# Editing an antibody against an RNA polymerase alpha C-terminal domain protein

The target was an RNA polymerase alpha subunit C-terminal domain-containing protein from Sphingobacteriaceae.

Target sequence: MPYAEIILNTPITGLEFSEEFKRKAMQLGFHSLTGLLEHQPSELLKFPGFGYRMLTEYISFMEKEKLGKYIMP

Starting antibody Fv, numbered sequentially along each chain: VH: EVQLVQSGAEVKKPGESLKISCKGSGYSFTEYDIGWVRQMPGKGLEWMGVIFLEFSFIRYSPSFQGQVTISADKSISTAYLQWSSLKASDTAMYYCARRDHEDDGPDSVIYLDVWGKGTTVTVSS VL: QSVLTQPPSASGTPGQRVTISCSGSSSITDRNGFYWYQQLPGTAPKLFIYRNNKRPSGVPDRFSGSKSGTSASLAISGLRSEDEADYYCAAIEISTLRLVFGTGTKVTVL

Predicted structure:
Amino acid sequence: MPYAEIILNTPITGLEFSEEFKRKAMQLGFHSLTGLLEHQPSELLKFPGFGYRMLTEYISFMEKEKLGKYIMP
Amino acid sequence: EVQLVQSGAEVKKPGESLKISCKGSGYSFTEYDIGWVRQMPGKGLEWMGVIFLEFSFIRYSPSFQGQVTISADKSISTAYLQWSSLKASDTAMYYCARRDHEDDGPDSVIYLDVWGKGTTVTVSS
Amino acid sequence: QSVLTQPPSASGTPGQRVTISCSGSSSITDRNGFYWYQQLPGTAPKLFIYRNNKRPSGVPDRFSGSKSGTSASLAISGLRSEDEADYYCAAIEISTLRLVFGTGTKVTVL
């Protein structure tokens, strides 16, 4: 069962993120977690409106889903 | 005024359990993180971990993963650090500190801005 | 396994300039920058420098910070006896959100 693939390809608006995270992600063109995973965390912080609070929510979600290993160092 | 009030000094024997506390006041407790820092006698600062209260998420330093438990009771604005079985090597000063992470714009930062005065833990036979 | 390496000690006479280095790696030294904490004996650390070179209110302007690549420096100009303390650099490992403290430098005023 590729549970990880299901979560990684689920639209961010359908995942348990805050409404502010969903709104900012959509404004930046991030529709799924795979889009976020294409960037190192330090690169994500360069996007307008993507600050440490968003990064923390993103990392915490991935760790809770046991997907933290997919985040590039 | 923003304060972190830590519980009093502890003298324990190896094998005993311990839970020390850090109570925040003067601010919205759940909007900030609480980090824990160990300082062994005569040694430097060691980051132990942080609880992200907003997200109910705990991040440990690798050195402390499985060695301590970080927790909180949001209803009384209190964070905790807990050992199930103390060792003599746990003798140290333990600080709690509030971690701010301003969320907007390119100047978003994370740093420890308010520190408790520390709790001395002594573990000896 | 991020490490911030500092010299274990530094010293100067009153009025001198003392600098403390802090060597890191690219994994922990992004745009968030370096922080410096002063710890007087028997007290909690106090933030003296944030984001490489900024001072919180109440920190004397004789304390300054800088960054070069993956390294940081704290300078104390016009050294005074009350500057005798331990100094720690710090940074965050962005990919893990883990805080890293430097190994610490004891400054002695001769």

All structures and effects on binding described here were computed predictions, and none was measured.

## Round 1: heavy F57L and light R31M

Heavy Phe57, in CDR-H2, lay against target Ser60 and Glu63. Light Arg31, in CDR-L1, touched target Leu45 and hydrogen-bonded to its backbone. With both replaced, predicted affinity decreased. Heavy Leu57 kept only Ser60, while light Met31 met target Leu45 and Lys46 without the hydrogen bond. Either the smaller surface or the lost bond could have been responsible.

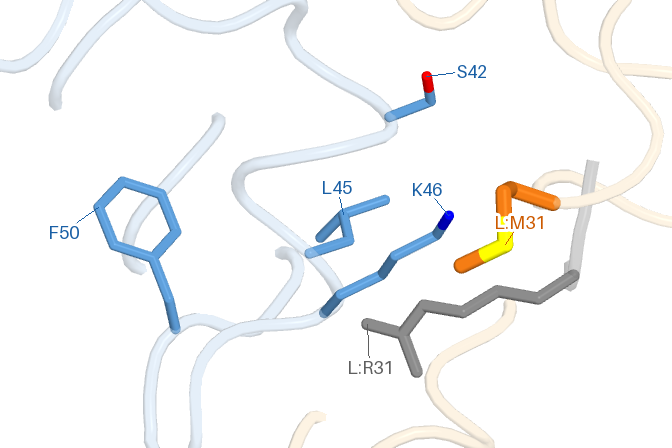
Light R31M near target Ser42, Leu45, Lys46 and Phe50, with the old side chain gray, the new one orange and target residues blue. Here and below, any dashes link polar atoms that lie close in one sampled model; the text goes by what most predictions agree on, which may be fewer bonds.

## Round 2: heavy E31D

Heavy Glu31, in CDR-H1, had no consistent contact with the target. Shortening it left predicted binding essentially unchanged. Aspartate kept the charge and also stayed clear of the target, so the edit was not carried forward.

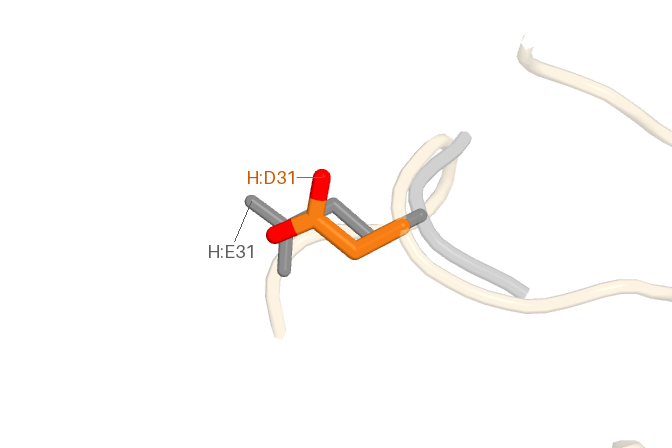
Heavy E31D, with no target residue near enough to draw.

## Round 3: light I94M

Light Ile94, in CDR-L3, nestled against target Pro41, Ser42, Leu45 and Tyr52. The methionine variant came out behind in the prediction. Met94 only grazed the target, and light Asn32 lost contact with target Tyr52. A long, flexible side chain probably fitted this patch less snugly than a compact, branched one.

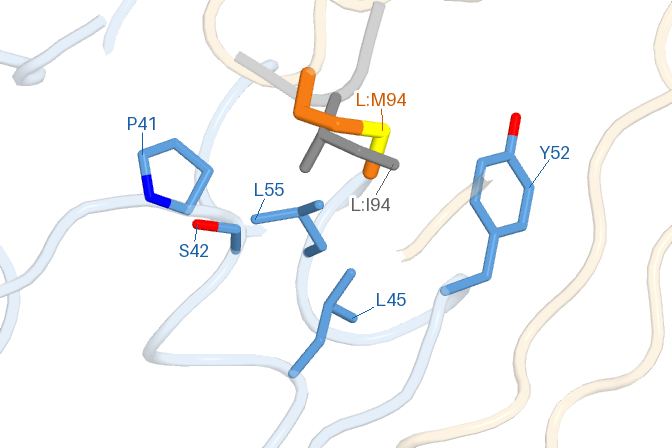
Light I94M near target Pro41, Ser42, Leu45, Tyr52 and Leu55.

## Round 4: heavy D103E

Heavy Asp103, in CDR-H3, touched target Arg53 and formed a salt bridge with Lys24, but sat near the like-charged Glu20. Predicted affinity held about level, and the template stayed. Glu103 made no lasting contact, while target Tyr52 gained heavy-chain partners and lost light-chain ones. Losing an attraction and a repulsion together may have evened out.

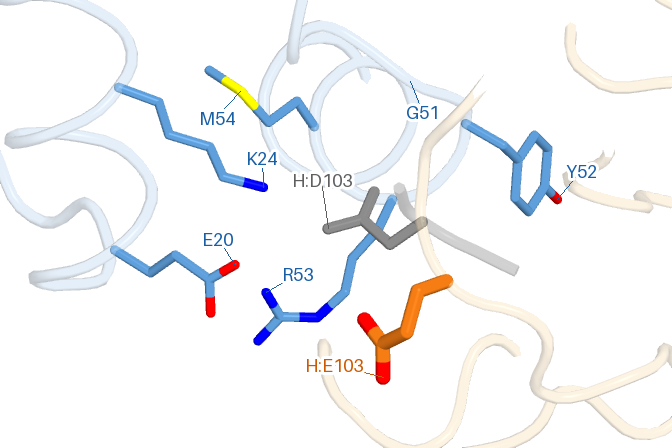
Heavy D103E near target Glu20, Lys24, Tyr52 and Arg53.

## Round 5: heavy S108Q and light N32F

Heavy Ser108, in CDR-H3, hydrogen-bonded to the backbone of target Tyr52, a residue that light Asn32 also touched. Enlarging both reduced predicted binding. Heavy Gln108 kept the bond and reached target Gly51, and light Phe32 covered target Leu45 and Tyr52. Tyr52 gained further heavy-chain contacts but lost light Ile94. These mostly added contacts did not explain the decline.

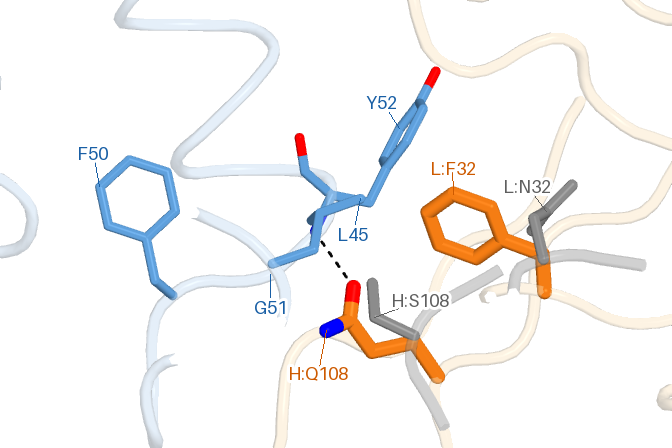
Heavy S108Q and light N32F near target Leu45, Phe50, Gly51 and Tyr52.

## Round 6: heavy S56D

Heavy Ser56, in CDR-H2, only brushed target Lys64. Predicted affinity increased, and this design became the template. Asp56 remained just as peripheral, though heavy Asp104 gained a hydrogen bond to the backbone of target Arg53. A negative charge near Lys64 may have helped at a distance, but no salt bridge appeared.

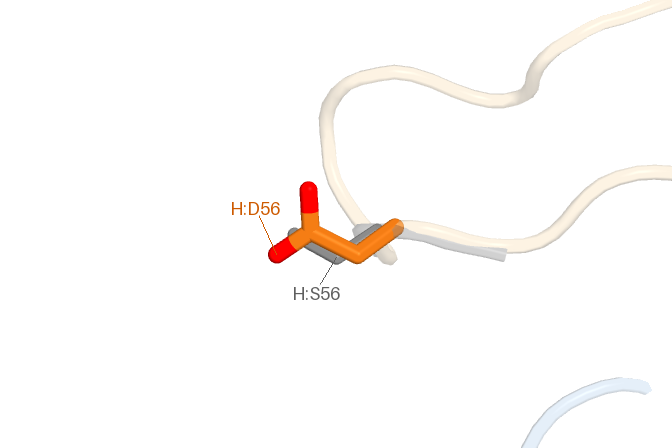
Heavy S56D, with no target residue within drawing range.

## Round 7: heavy F55Y

Heavy Phe55, in CDR-H2, rested on target Thr56 and Glu57 and made a backbone hydrogen bond to Lys64. Adding a hydroxyl sharply reduced predicted binding. Tyr55 kept those contacts and bonded to the backbone of target Arg53, while heavy Asp104 lost its own bond there and its salt bridge with target Lys24. The site seemed tuned to a plain aromatic ring, although the contacts hardly explained so large a drop.

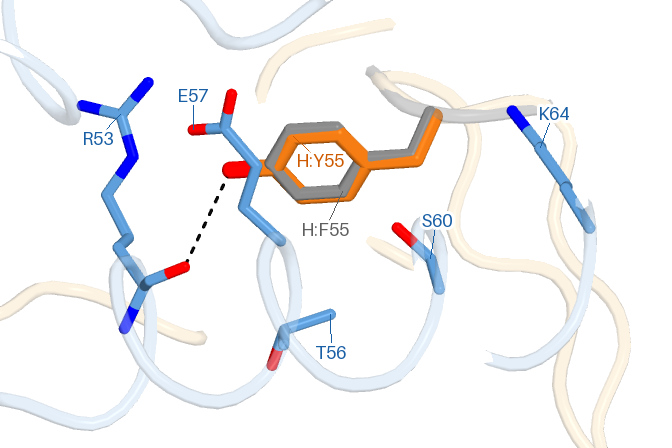
Heavy F55Y near target Arg53, Thr56, Glu57, Ser60 and Lys64.

## Round 8: heavy F52Q and F55Y

Heavy Phe52, in CDR-H2, shared target Thr56 with heavy Phe55, which also contacted target Glu57 and Lys64. The pair of edits came out far behind in the prediction. Gln52 kept Thr56 and hydrogen-bonded to target Ser60, while Tyr55 lacked the bond to Lys64. F55Y alone had already caused a large drop, so F52Q could be said only not to have rescued it.

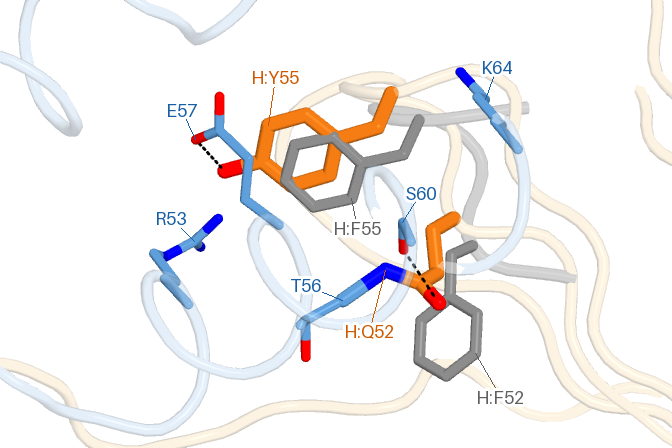
Heavy F52Q and F55Y near target Arg53, Thr56, Glu57, Ser60 and Lys64.

## Round 9: light L97I

Light Leu97, in CDR-L3, sat against target Leu55, Thr56 and Ile59. Its isomer decreased predicted affinity. Ile97 retained Thr56 and Ile59 but missed Leu55. Isoleucine branches closer to the backbone, so shape probably mattered here as well as hydrophobicity.

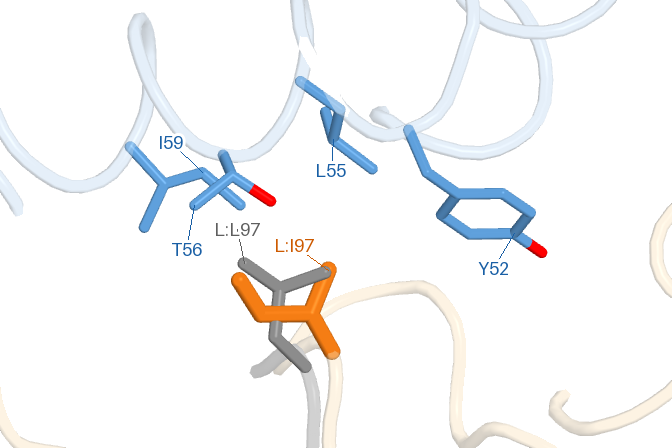
Light L97I near target Tyr52, Leu55, Thr56 and Ile59.

## Round 10: light R31D and N32T

In the template, light Arg31 touched target Leu45 and Lys46 and bonded to the Leu45 backbone, while light Asn32 touched and hydrogen-bonded to target Tyr52. Predicted binding was improved, and both edits entered the template.

Light Asp31 hydrogen-bonded to target Ser42, and light Thr32 only skimmed Leu45. Heavy His101 moved from target Arg53 to Tyr52, and heavy Asp103 bonded to the Tyr52 backbone, while heavy Asp104 lost its links to target Lys24 and Arg53. Removing a positive charge beside target Lys46 may have helped, as may leaving Tyr52 to CDR-H3, but neither edit was tested alone.

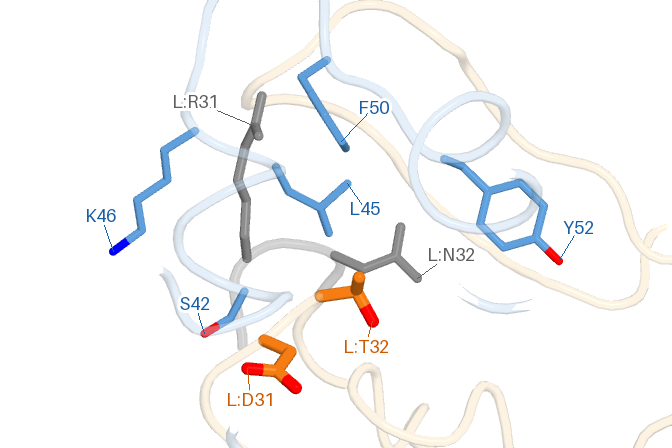
Light R31D and N32T near target Ser42, Leu45, Lys46, Phe50 and Tyr52.

## Round 11: heavy F55K and I110W

Heavy Phe55 contacted target Thr56, Glu57 and Lys64, and heavy Ile110, in CDR-H3, leaned on target Tyr52. Predicted affinity decreased steeply. Lys55 formed a salt bridge with Glu57 but gave up Thr56 and Lys64, whereas Trp110 stayed on Tyr52. Losing the phenyl ring was the likelier cause, though the bulky tryptophan may have contributed.

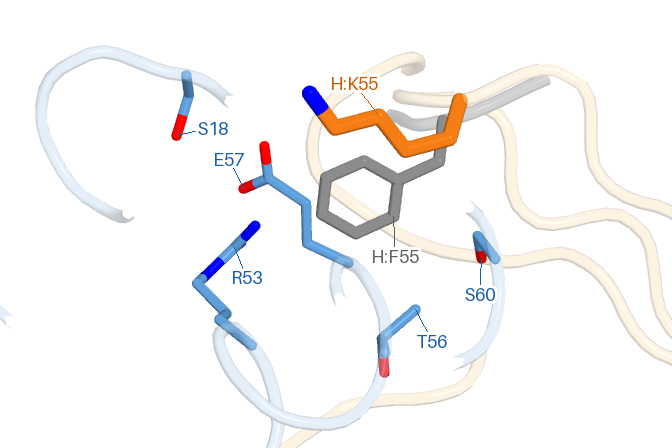
Heavy F55K near target Arg53, Thr56, Glu57 and Ser60.

## Round 12: light I94P and S95G

Light Ile94 now touched target Pro41 and Leu45, and light Ser95 met target Pro41 and Pro73. This variant fell behind in the prediction. Pro94 kept its partners and added target Ser42, but Gly95 lost Pro73 and had only glancing contacts. Proline restricts a backbone and glycine loosens it, so altered loop shape or the missing serine side chain could have been the cost.

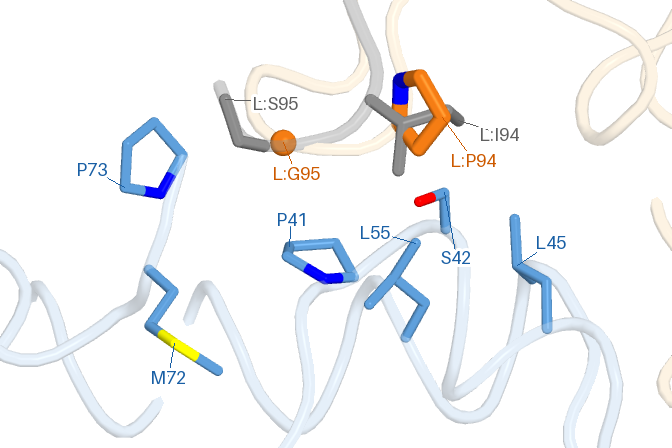
Light I94P and S95G near target Pro41, Ser42, Leu45 and Pro73.

## Round 13: heavy E102D and light I94V

Heavy Glu102, in CDR-H3, had no regular target partner, while light Ile94 lay on target Pro41 and Leu45. Shortening both made little difference to predicted binding, and neither edit was kept. Heavy Asp102 remained unengaged, and light Val94 preserved the isoleucine's contacts. Elsewhere, light Leu97 regained target Leu55 and heavy Ser108 lost its bond to target Tyr52.

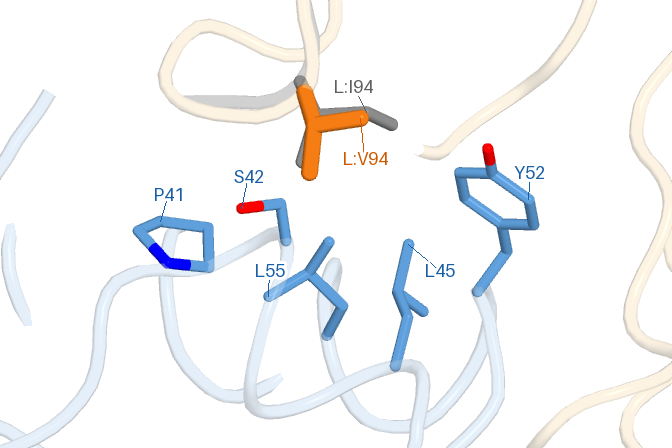
Light I94V near target Pro41, Ser42, Leu45, Tyr52 and Leu55.

## Round 14: light I94V

Light Ile94, still against target Pro41 and Leu45, was next shortened on its own. Predicted affinity was about the same, so the template stood. Val94 held both contacts, although light Asp31 and heavy Asp103 lost hydrogen bonds to the target. Valine shares isoleucine's branching next to the backbone, which may be why it was tolerated where methionine was not.

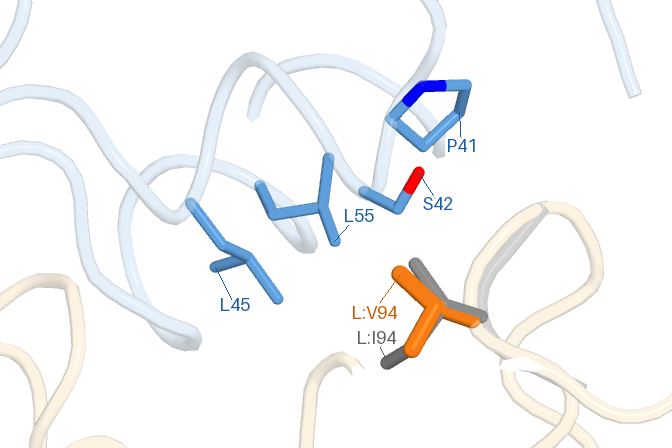
Light I94V near target Pro41, Ser42, Leu45 and Leu55.

## Round 15: heavy R99D and light D31F

Heavy Arg99, in CDR-H3, was in faint contact with target Tyr52, and light Asp31 hydrogen-bonded to target Ser42. Predicted binding was reduced. Heavy Asp99 found no stable partner, light Phe31 settled on target Leu45 and Leu55, and the antibody shifted position. Heavy Asp33 gained a salt bridge with target Arg53, but heavy Phe55 lost its usual contacts. That displacement probably outweighed the gains, and either edit could have driven it.

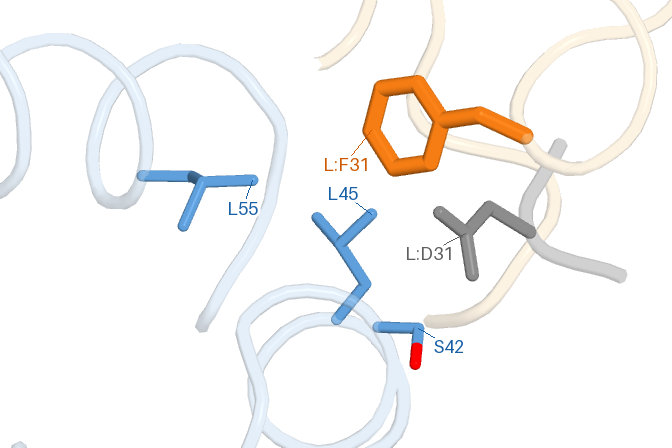
Light D31F near target Ser42, Leu45 and Leu55.

## Round 16: heavy F52N and F57S

Heavy Phe52 covered target Tyr52 and Thr56, and heavy Phe57 spanned target Ser60, Glu63 and Lys64. The design came out far behind in the prediction. Asn52 scarcely reached Thr56, Ser57 kept only a hydrogen bond to Ser60, and heavy Phe55 lost its bond to Lys64. Small polar groups apparently could not replace the broad surface that the rings supplied together.

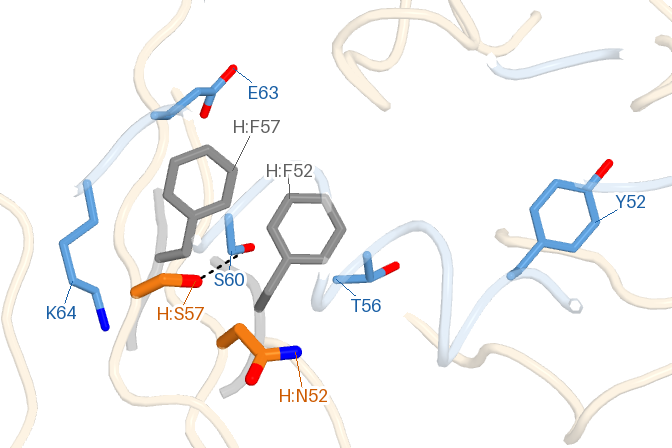
Heavy F52N and F57S near target Tyr52, Thr56, Ser60, Glu63 and Lys64.

## Round 17: heavy F55I and S108R

Heavy Phe55 engaged target Thr56, Glu57 and Lys64, while heavy Ser108 bonded to the backbone of target Tyr52. A large decrease in predicted affinity followed. Ile55 retained only Thr56, Arg108 made no persistent contact, and CDR-H3 reshuffled around Tyr52, with heavy His101 and Ile110 letting go. Both the missing ring and the disturbed loop could have contributed.

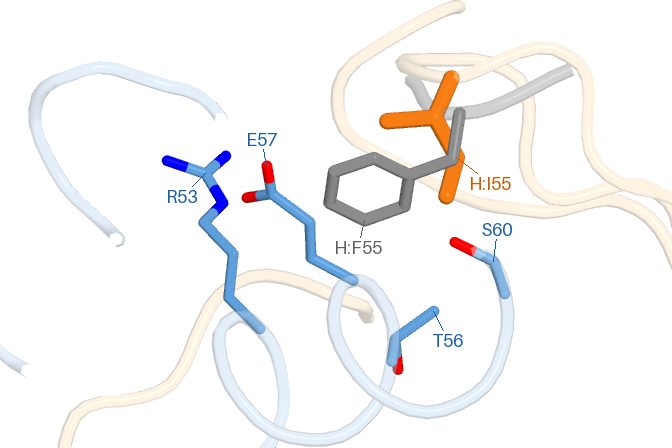
Heavy F55I near target Arg53, Thr56, Glu57 and Ser60.

## The resulting design

The best design was the template from round 10, carrying heavy S56D and light R31D and N32T. Its predicted binding was improved over the start, and its modelled interface was moderately confident.

Final sequences: VH: EVQLVQSGAEVKKPGESLKISCKGSGYSFTEYDIGWVRQMPGKGLEWMGVIFLEFDFIRYSPSFQGQVTISADKSISTAYLQWSSLKASDTAMYYCARRDHEDDGPDSVIYLDVWGKGTTVTVSS VL: QSVLTQPPSASGTPGQRVTISCSGSSSITDDTGFYWYQQLPGTAPKLFIYRNNKRPSGVPDRFSGSKSGTSASLAISGLRSEDEADYYCAAIEISTLRLVFGTGTKVTVL

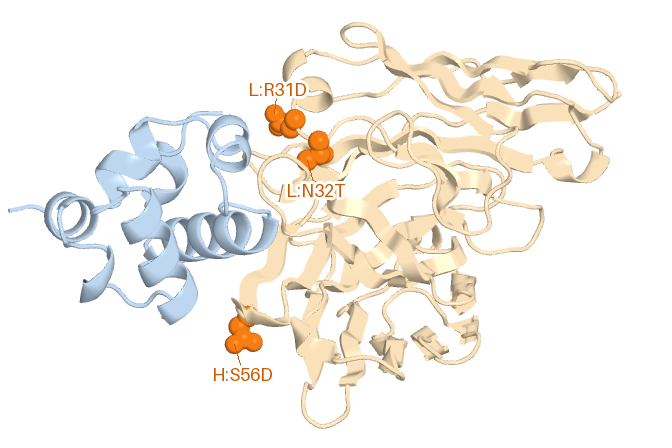
The final complex, with the target pale blue, the antibody pale orange and side chains that differ from the start as orange spheres.

## What the predictions favored

Against the target's helical stretch from Tyr52 to Lys64, the predictions favored phenylalanines at heavy 52, 55 and 57. The evidence was firmest for Phe55: every design replacing it fell far behind, including one with tyrosine alone. The other rings were changed only in paired edits. Heavy Glu54 and Arg59 flanked them with salt bridges to target Arg53 and Glu63, though neither was varied.

Target Tyr52 was held by heavy Asp33, Phe52, His101, Asp103, Ser108 and Ile110, and designs with larger residues at heavy 108 or 110 fared worse in combination with other edits. In CDR-L3, the predictions favored isoleucine or valine at light 94 against target Pro41 and Leu45, and leucine at light 97 against target Thr56 and Ile59.

The predicted gains came from small acidic or polar residues: aspartate at heavy 56, and aspartate with threonine at light 31 and 32. The predictions argued against trading CDR-H2 rings for polar contacts, putting methionine at light 94 or proline and glycine at light 94 and 95, and, less certainly, placing bulky hydrophobic residues at light 31 or 32.